Interviewer: A loop lysine, the one that normally carries a lipoyl group, marks this site on the bacterial glycine cleavage system H protein. The binder is an 83-residue minibinder.

The target sequence is: MEIPEDLFYTEEHEWIRRVADDRVRIGITDYAQDQLGDVVYVELPTEGKRVAKEDLVVEIESTKSVGEVYAPFSGSIVAVNQAVADSPELVNSSPYGEGWLVEIEVQGEFSTEGLLDSTAYRELTE

The starting design is: MSRVEELALLFERILERFRAAGRSDEEAIEEFYEELLRRGVGNEEAMEIIKEMLKRFPQYKDAVLLFFRMYRDAMQEEERRAR

Folding the sequences together gives this model.
């Protein structure tokens, strides 16, 4: 399982990449996509939607189950990956790249409190 | 036209017919499920049909997802009973 060292992670199997001081990109991990199986549909939120930490923001439907993606920070949805809505298999084939899901403009100060680094996340999936 | 494409279009016809008659999407979905069974559609082919329906009919997304979830639950129940 690939676990990039330059990302933050959640216990719900989301990855977080800081792309600017107050902006993060979010997707699901290689572990999560493997557990879900063949992704059939991704429901993305509307750009501009305000979200609170732990709000459900993306729902992923697969042949085996439903994946739920929660906001790791309060803020606003500022981008969604339309390519994934058009081609949900990108979540399986490129979870850390083309399979990204949303970007959130973080309300308040960015903090890694409660997030896992790659080492801690690897221990969680073992 | 492939069988996958033909059956995706059949879903649309059933859904529109049931809605025009004031019947629920759930009833339409059950009728479609029975039609797939009558035609011997296996699980892999059914998933291809669902993917085709999602691509062709974004306006009916909620009905297609309702069918998909029902179908997935049925597959999981069969696997549980086979164990």
């Amino acid at each position: 399982m690939e676990i990039p060292e330059d990302l933050f992670y959640t216990e719900e199997h989301e990855w977080i990449r800081r792309v600017a001081d107050d902006r993060v990109r979010i997707g699901i991990t290689d572990y999560a996509q493997d557990q879900l199986g063949d992704v059939v549909y991704v429901e993305l939120p509307t750009e501009g939607k305000r979200v609170a930490k732990e709000d459900l923001v993306v729902e992923i439907e697969s042949t085996k189950s439903v994946g739920e993606v929660y906001a790791p920070f309060s803020g606003s949805i500022v981008a969604v990956n339309q390519a994934v809505a058009d081609s949900p298999e990108l979540v399986n084939s490129s979870p850390y790249g083309e399979g990204w899901l949303v970007e959130i403009e973080v309300q308040g100060e960015f903090s890694t409190e409660g997030l896992l680094d790659s080492t801690a996340y690897r221990e969680l999936t073992e | 036209m492939s069988r996958v494409e033909e059956l995706a279009l059949l879903f649309e016809r059933i859904l529109e017919r049931f809605r025009a008659a004031g019947r629920s999407d759930e009833e339409a979905i059950e009728e479609f499920y029975e039609e797939l069974l009558r035609r011997g559609v296996g699980n892999e082919e059914a998933m291809e049909i669902i993917k085709e329906m999602l691509k062709r009919f974004p306006q009916y997304k909620d009905a297609v997802l309702l069918f998909f979830r029902m179908y997935r639950d049925a597959m999981q129940e069969e696997e549980r009973r086979a164990r």

How do they meet?

Designer: Every structure and outcome here is a prediction, and none rests on a binding measurement. From binder helix 3, M47 touches target T63, K51 pairs with target D38, and L54 rests on target Y41. From helix 4, K61 and L65 also meet target Y41, F68 covers target V40, E61 and T63, and R69 and R72 pair with target E61. Binder R72 and Q76 hydrogen-bond to the backbone of the target loop holding that lysine, K64.

Interviewer: Round 1 changes the binder's M to Y at position 47, F to T at 68 and R to H at 72. What happens?

Designer: The modelled interface deteriorates sharply, leaving no reliable pose. Threonine probably covers target V40 poorly, and histidine lacks arginine's reach and dependable charge for target E61.

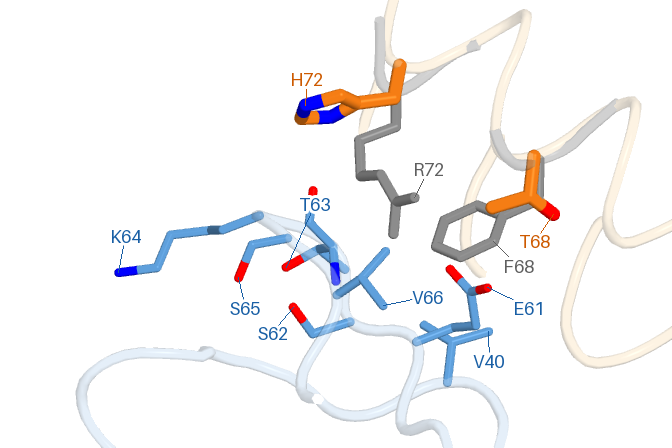
F to T at 68 and R to H at 72, overlaid on the earlier pose near target V40 and E61, with old side chains gray, new ones orange and target residues blue. Only one of the repeated predictions is pictured each time, with dashes for its possible hydrogen bonds; the text follows the consensus of the predictions, so the two can differ.

Interviewer: Round 2 tries M to V at position 47, K to T at 51, F to R at 68 and R to K at 72.

Designer: Predicted affinity is far lower, and the binder's placement is uncertain. Threonine cannot keep the salt bridge to target D38, and R68 would bring charge against nonpolar target V40.

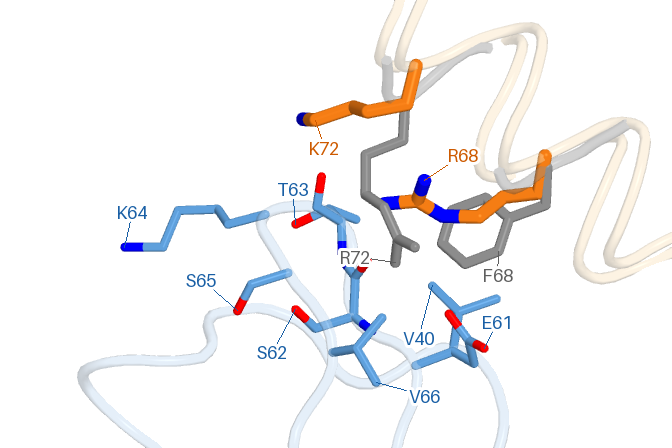
F to R at 68 and R to K at 72, overlaid near target V40 and E61.

Interviewer: What about I to L at position 50, L to F at 65 and R to K at 69 in round 3?

Designer: They are predicted to be strongly deleterious. These fairly conservative edits lie beside target V40, Y41 and E61 respectively, but without a trustworthy pose the cause is unclear.

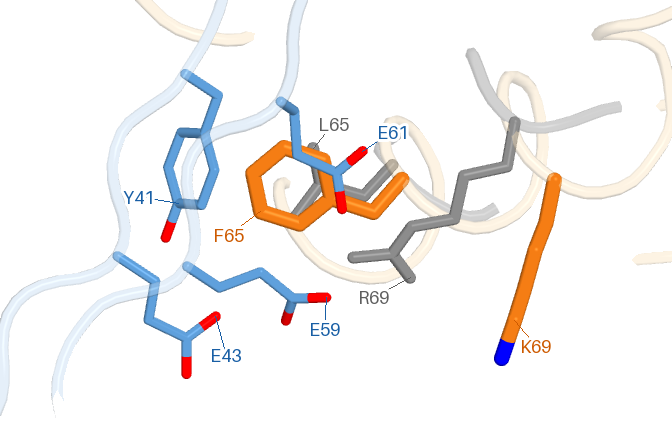
L to F at 65 and R to K at 69, overlaid near target Y41 and E61.

Interviewer: Round 4 brings L to R at position 54, F to L at 68 and R to P at 72.

Designer: The modelled interface deteriorates badly, with no dependable arrangement. Arginine puts charge where leucine meets target Y41, while proline cannot pair with target E61 and may distort helix 4.

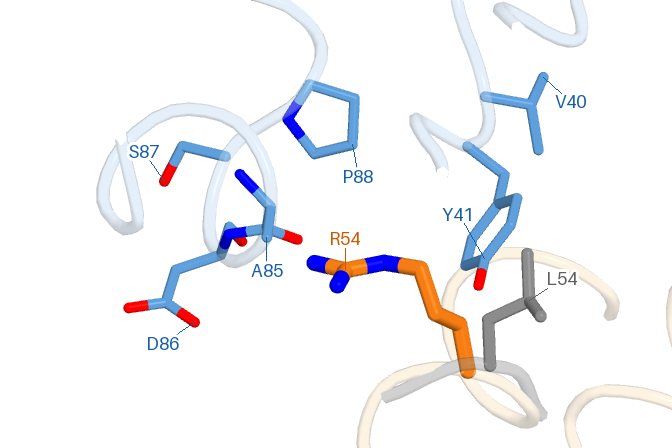
L to R at 54, overlaid near target V40 and Y41.

Interviewer: And round 5, L to F at position 54?

Designer: That is predicted to be beneficial, and it enters the working design. Leucine touches target Y41, whereas phenylalanine spans both V40 and Y41. The broader nonpolar contact seems to outweigh the loss of binder K61's hydrogen bond to that tyrosine.

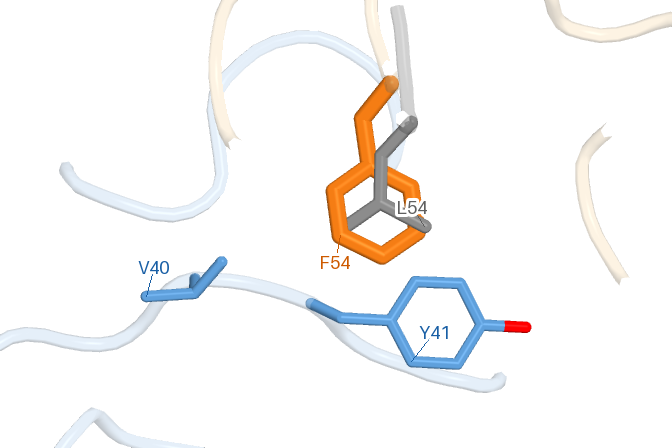
L to F at 54, beside target V40 and Y41.

Interviewer: Round 6 has K to Y at position 61, F to L at 68 and M to Q at 75.

Designer: Predicted affinity is lower. Y61 hydrogen-bonds to target E43, L68 keeps phenylalanine's partners, and Q75 loses a marginal touch on target T63. Binder M47 and I50 gain packing, but F54 leaves target V40 and L65 leaves target Y41, which may cost more.

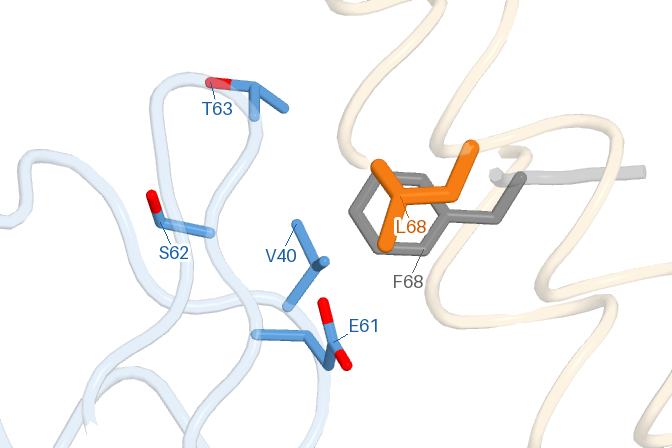
F to L at 68, beside target V40 and E61.

Interviewer: How does round 7 go, with L to E at position 10, I to A at 29 and F to L at 54?

Designer: The modelled interface deteriorates. Positions 10 and 29, in helices 1 and 2, make no lasting target contact. The likeliest cause is that L54 gives up target V40, reversing round 5.

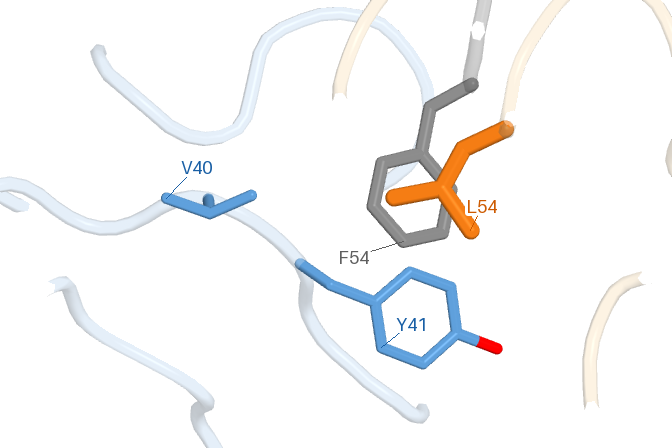
F to L at 54, beside target V40 and Y41.

Interviewer: Round 8 changes E to R at position 30.

Designer: It is predicted to be neutral. Neither side chain engages the target from this spot on helix 2, so its charge seems unimportant. The working design keeps E30.

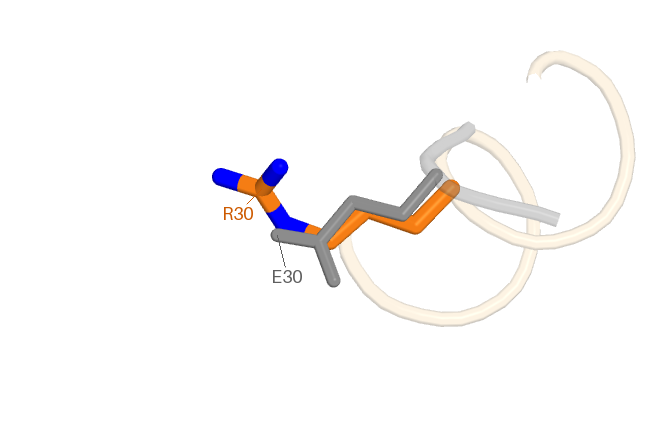
E to R at 30, with no target residue near enough to draw.

Interviewer: Round 9 combines M to R at position 47, K to G at 61, R to Q at 69 and Q to M at 76.

Designer: Predicted affinity is much lower, and no clear pose emerges. The edits remove side chains that meet target T63, Y41, E61 and the K64 backbone, respectively. Glycine may also loosen helix 4.

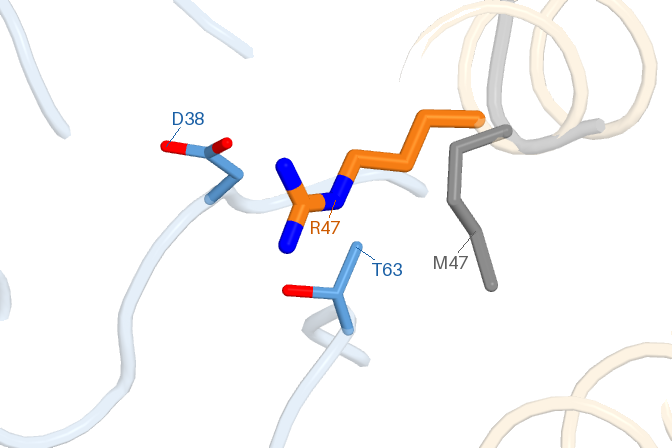
M to R at 47, near target D38 and T63.

Interviewer: What of F to R at position 54, R to H at 72 and Q to T at 76 in round 10?

Designer: That set is predicted to be highly deleterious, with the docking unresolved. The ring over target V40 and Y41 is gone, and the shorter helix 4 residues probably cannot reach the target loop's backbone.

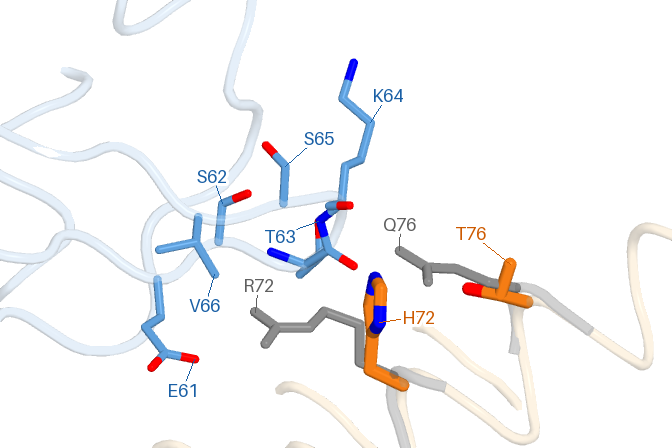
R to H at 72 and Q to T at 76, overlaid near target E61 and K64.

Interviewer: Round 11 tries M to A at position 47, K to R at 55 and F to L at 68.

Designer: The modelled interface improves greatly, and all three join the working design. A47 sits against target D38 instead of T63, R55 only grazes target D86 as lysine does, and L68 retains target V40 and E61. Elsewhere, binder I50, K51 and L65 gain target V40, E89 and E61 respectively, while R69 loses its salt bridge and R72 and Q76 give up backbone bonds to target S65 and K64. Smaller side chains may let the helices settle differently, though round 6 shows that L68 guarantees no gain.

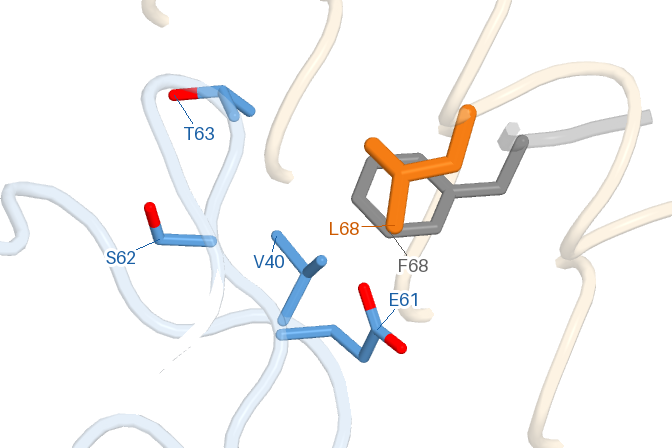
F to L at 68, beside target V40, E61 and T63.

Interviewer: Round 12 has I to V at position 50, R to P at 55, L to V at 68 and R to V at 72.

Designer: Predicted affinity falls steeply, and no credible pose remains. The valines may fall short of target V40 and cannot form a salt bridge with target E61, while proline may disrupt helix 3.

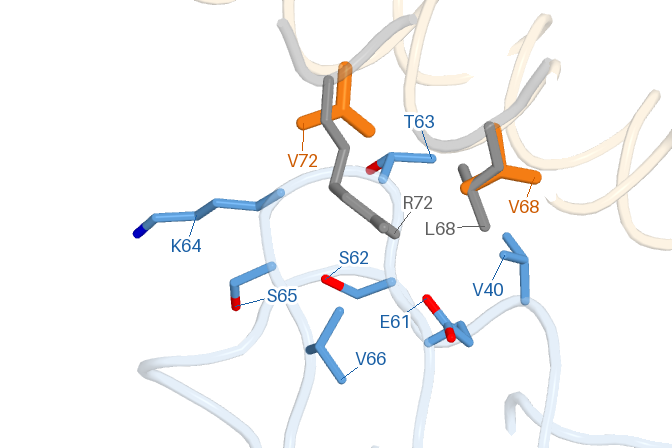
L to V at 68 and R to V at 72, overlaid near target V40 and E61.

Interviewer: And round 13, with L to E at position 10, F to Y at 18, K to R at 51 and L to A at 66?

Designer: Predicted affinity is higher, so the working design takes all four. R51 keeps target V40 and the salt bridge to target E89, gives up target P88, and adds a hydrogen bond to the target's V39 backbone. Arginine's broad tip can serve several partners, making it the plausible contributor, since the other edits lie off the interface. Its effect is not isolated, however.

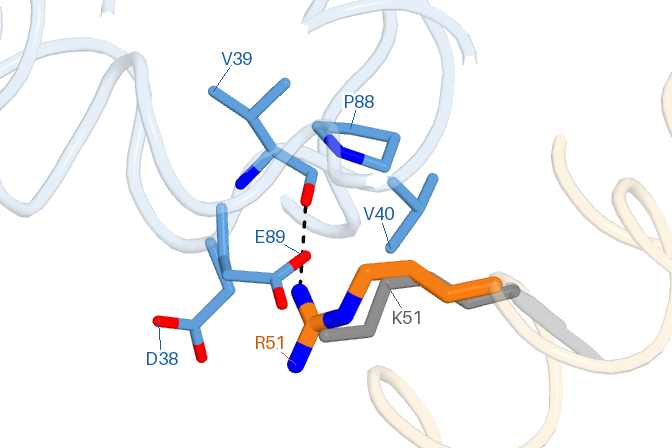
K to R at 51, beside target V39, V40 and E89.

Interviewer: Round 14 brings A to K at position 47, F to A at 54 and R to E at 72.

Designer: The modelled interface deteriorates severely, and the binder cannot be placed reliably. Alanine strips the cover from target V40 and Y41, and E72 would probably repel target E61.

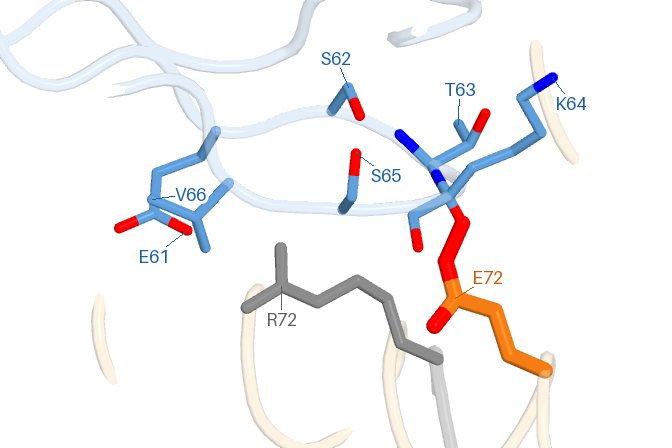
R to E at 72, near target E61 and K64.

Interviewer: What follows from A to M at position 47, R to K at 51 and L to F at 68 in round 15?

Designer: These reversions are predicted to be strongly deleterious. M47 returns to target T63, K51 lacks the links to target V39 and E89, and I50 leaves target V40. F68 keeps leucine's partners, and R69 regains target E61 without rescuing the design. This suggests that the seating of helix 3 matters more than that salt bridge.

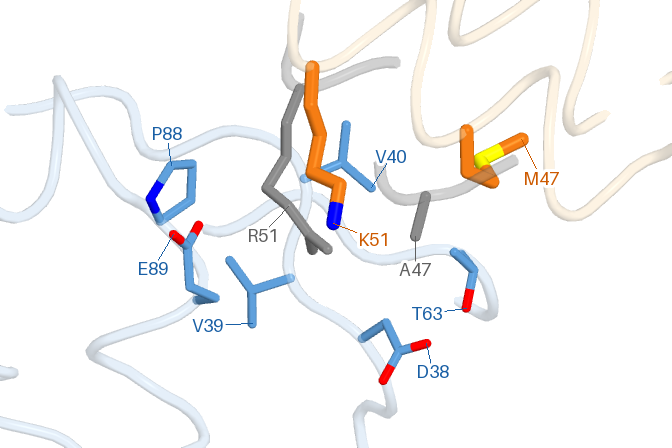
A to M at 47 and R to K at 51, near target D38, T63 and E89.

Interviewer: Round 16 tries I to K at position 50, L to G at 68 and R to L at 72.

Designer: Predicted affinity is far lower, with no convincing pose. Target V40 would lose nonpolar neighbours and face a charge, and leucine cannot replace arginine's polar bonds.

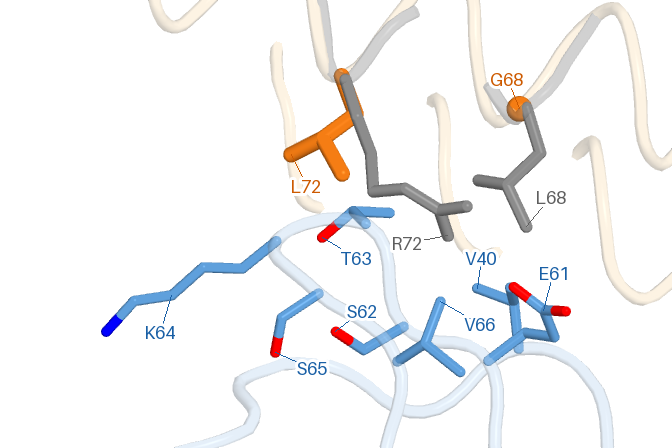
L to G at 68 and R to L at 72, overlaid near target V40 and E61.

Interviewer: And R to K at position 55 in round 17?

Designer: Predicted affinity is essentially unchanged, and R55 stays. Lysine loses only a glancing contact with target D86, which apparently contributes little.

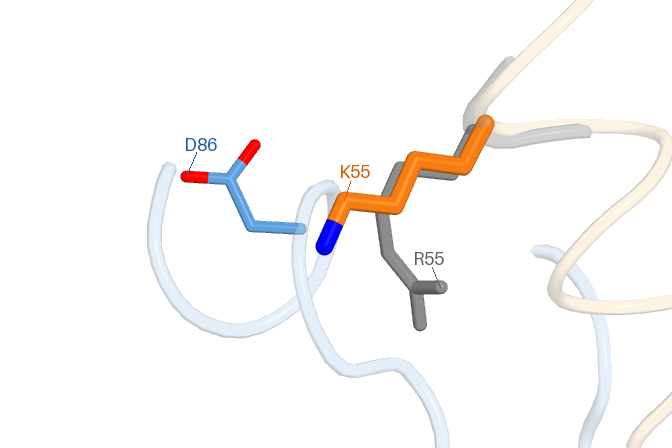
R to K at 55, near target D86.

Interviewer: Round 18 combines N to T at position 43, K to R at 61, Y to F at 71 and R to V at 72.

Designer: The modelled interface deteriorates. On helix 3, T43 loses asparagine's hydrogen bonds to target D38 and T63. On helix 4, F71 still meets target T63, but R61 lacks the salt bridge to target E43, and V72 drops the bonds to target E61 and S62. Much of the packing survives, so the polar losses are the likely cause.

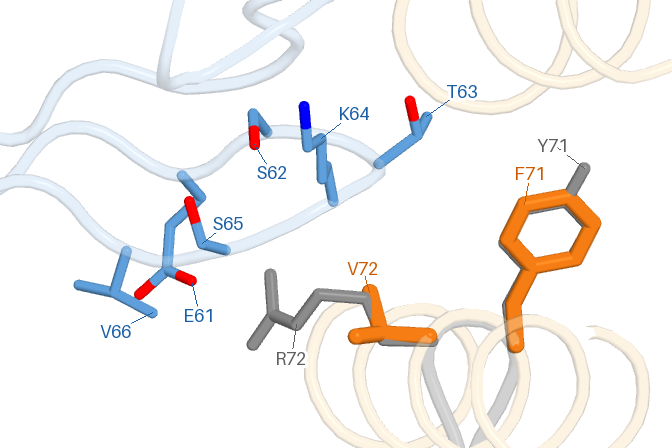
Y to F at 71 and R to V at 72, near target E61, T63 and K64.

Interviewer: Which design comes out best overall?

Designer: The working design from round 13, which also carries the edits of rounds 5 and 11. It has a confidently modelled interface and far higher predicted affinity than the start.

Its sequence is: MSRVEELALEFERILERYRAAGRSDEEAIEEFYEELLRRGVGNEEAAEIIREMFRRFPQYKDAVLAFLRMYRDAMQEEERRAR

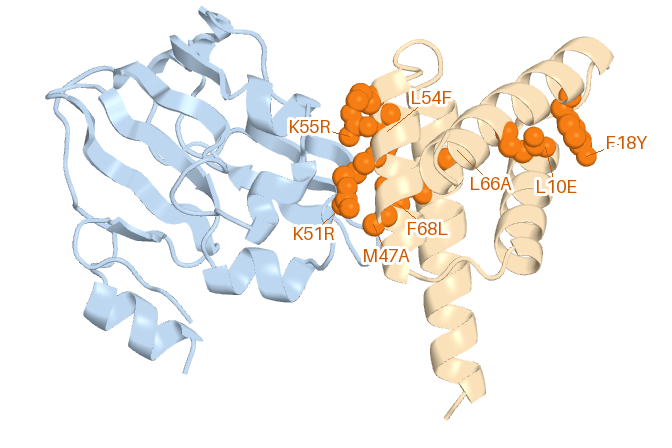
The whole final complex, with the target pale blue, the binder pale orange and side chains that differ from the start as orange spheres.

Interviewer: So what does this target want from a binder?

Designer: The predictions favor nonpolar cover for target V40 from binder I50, F54 and L68, with F54 also reaching target Y41. Only F54's benefit is isolated; a small residue at 47 and leucine at 68 are favored in combination.

Around that patch, they favor long, positive side chains facing acidic ones: binder R51 at target E89, K61 at target E43, and R72 at target E61, with both arginines also bonding to target backbone. Binder N43 supplies hydrogen bonds to target D38 and T63, while L65 and Y71 add packing.

They disfavor charge or tiny side chains at 50, 54 and 68, bulk at 47 and 68 together, and proline in the contacting helices. Every variant replacing R72 also fares worse, though all these warnings come from combined edits.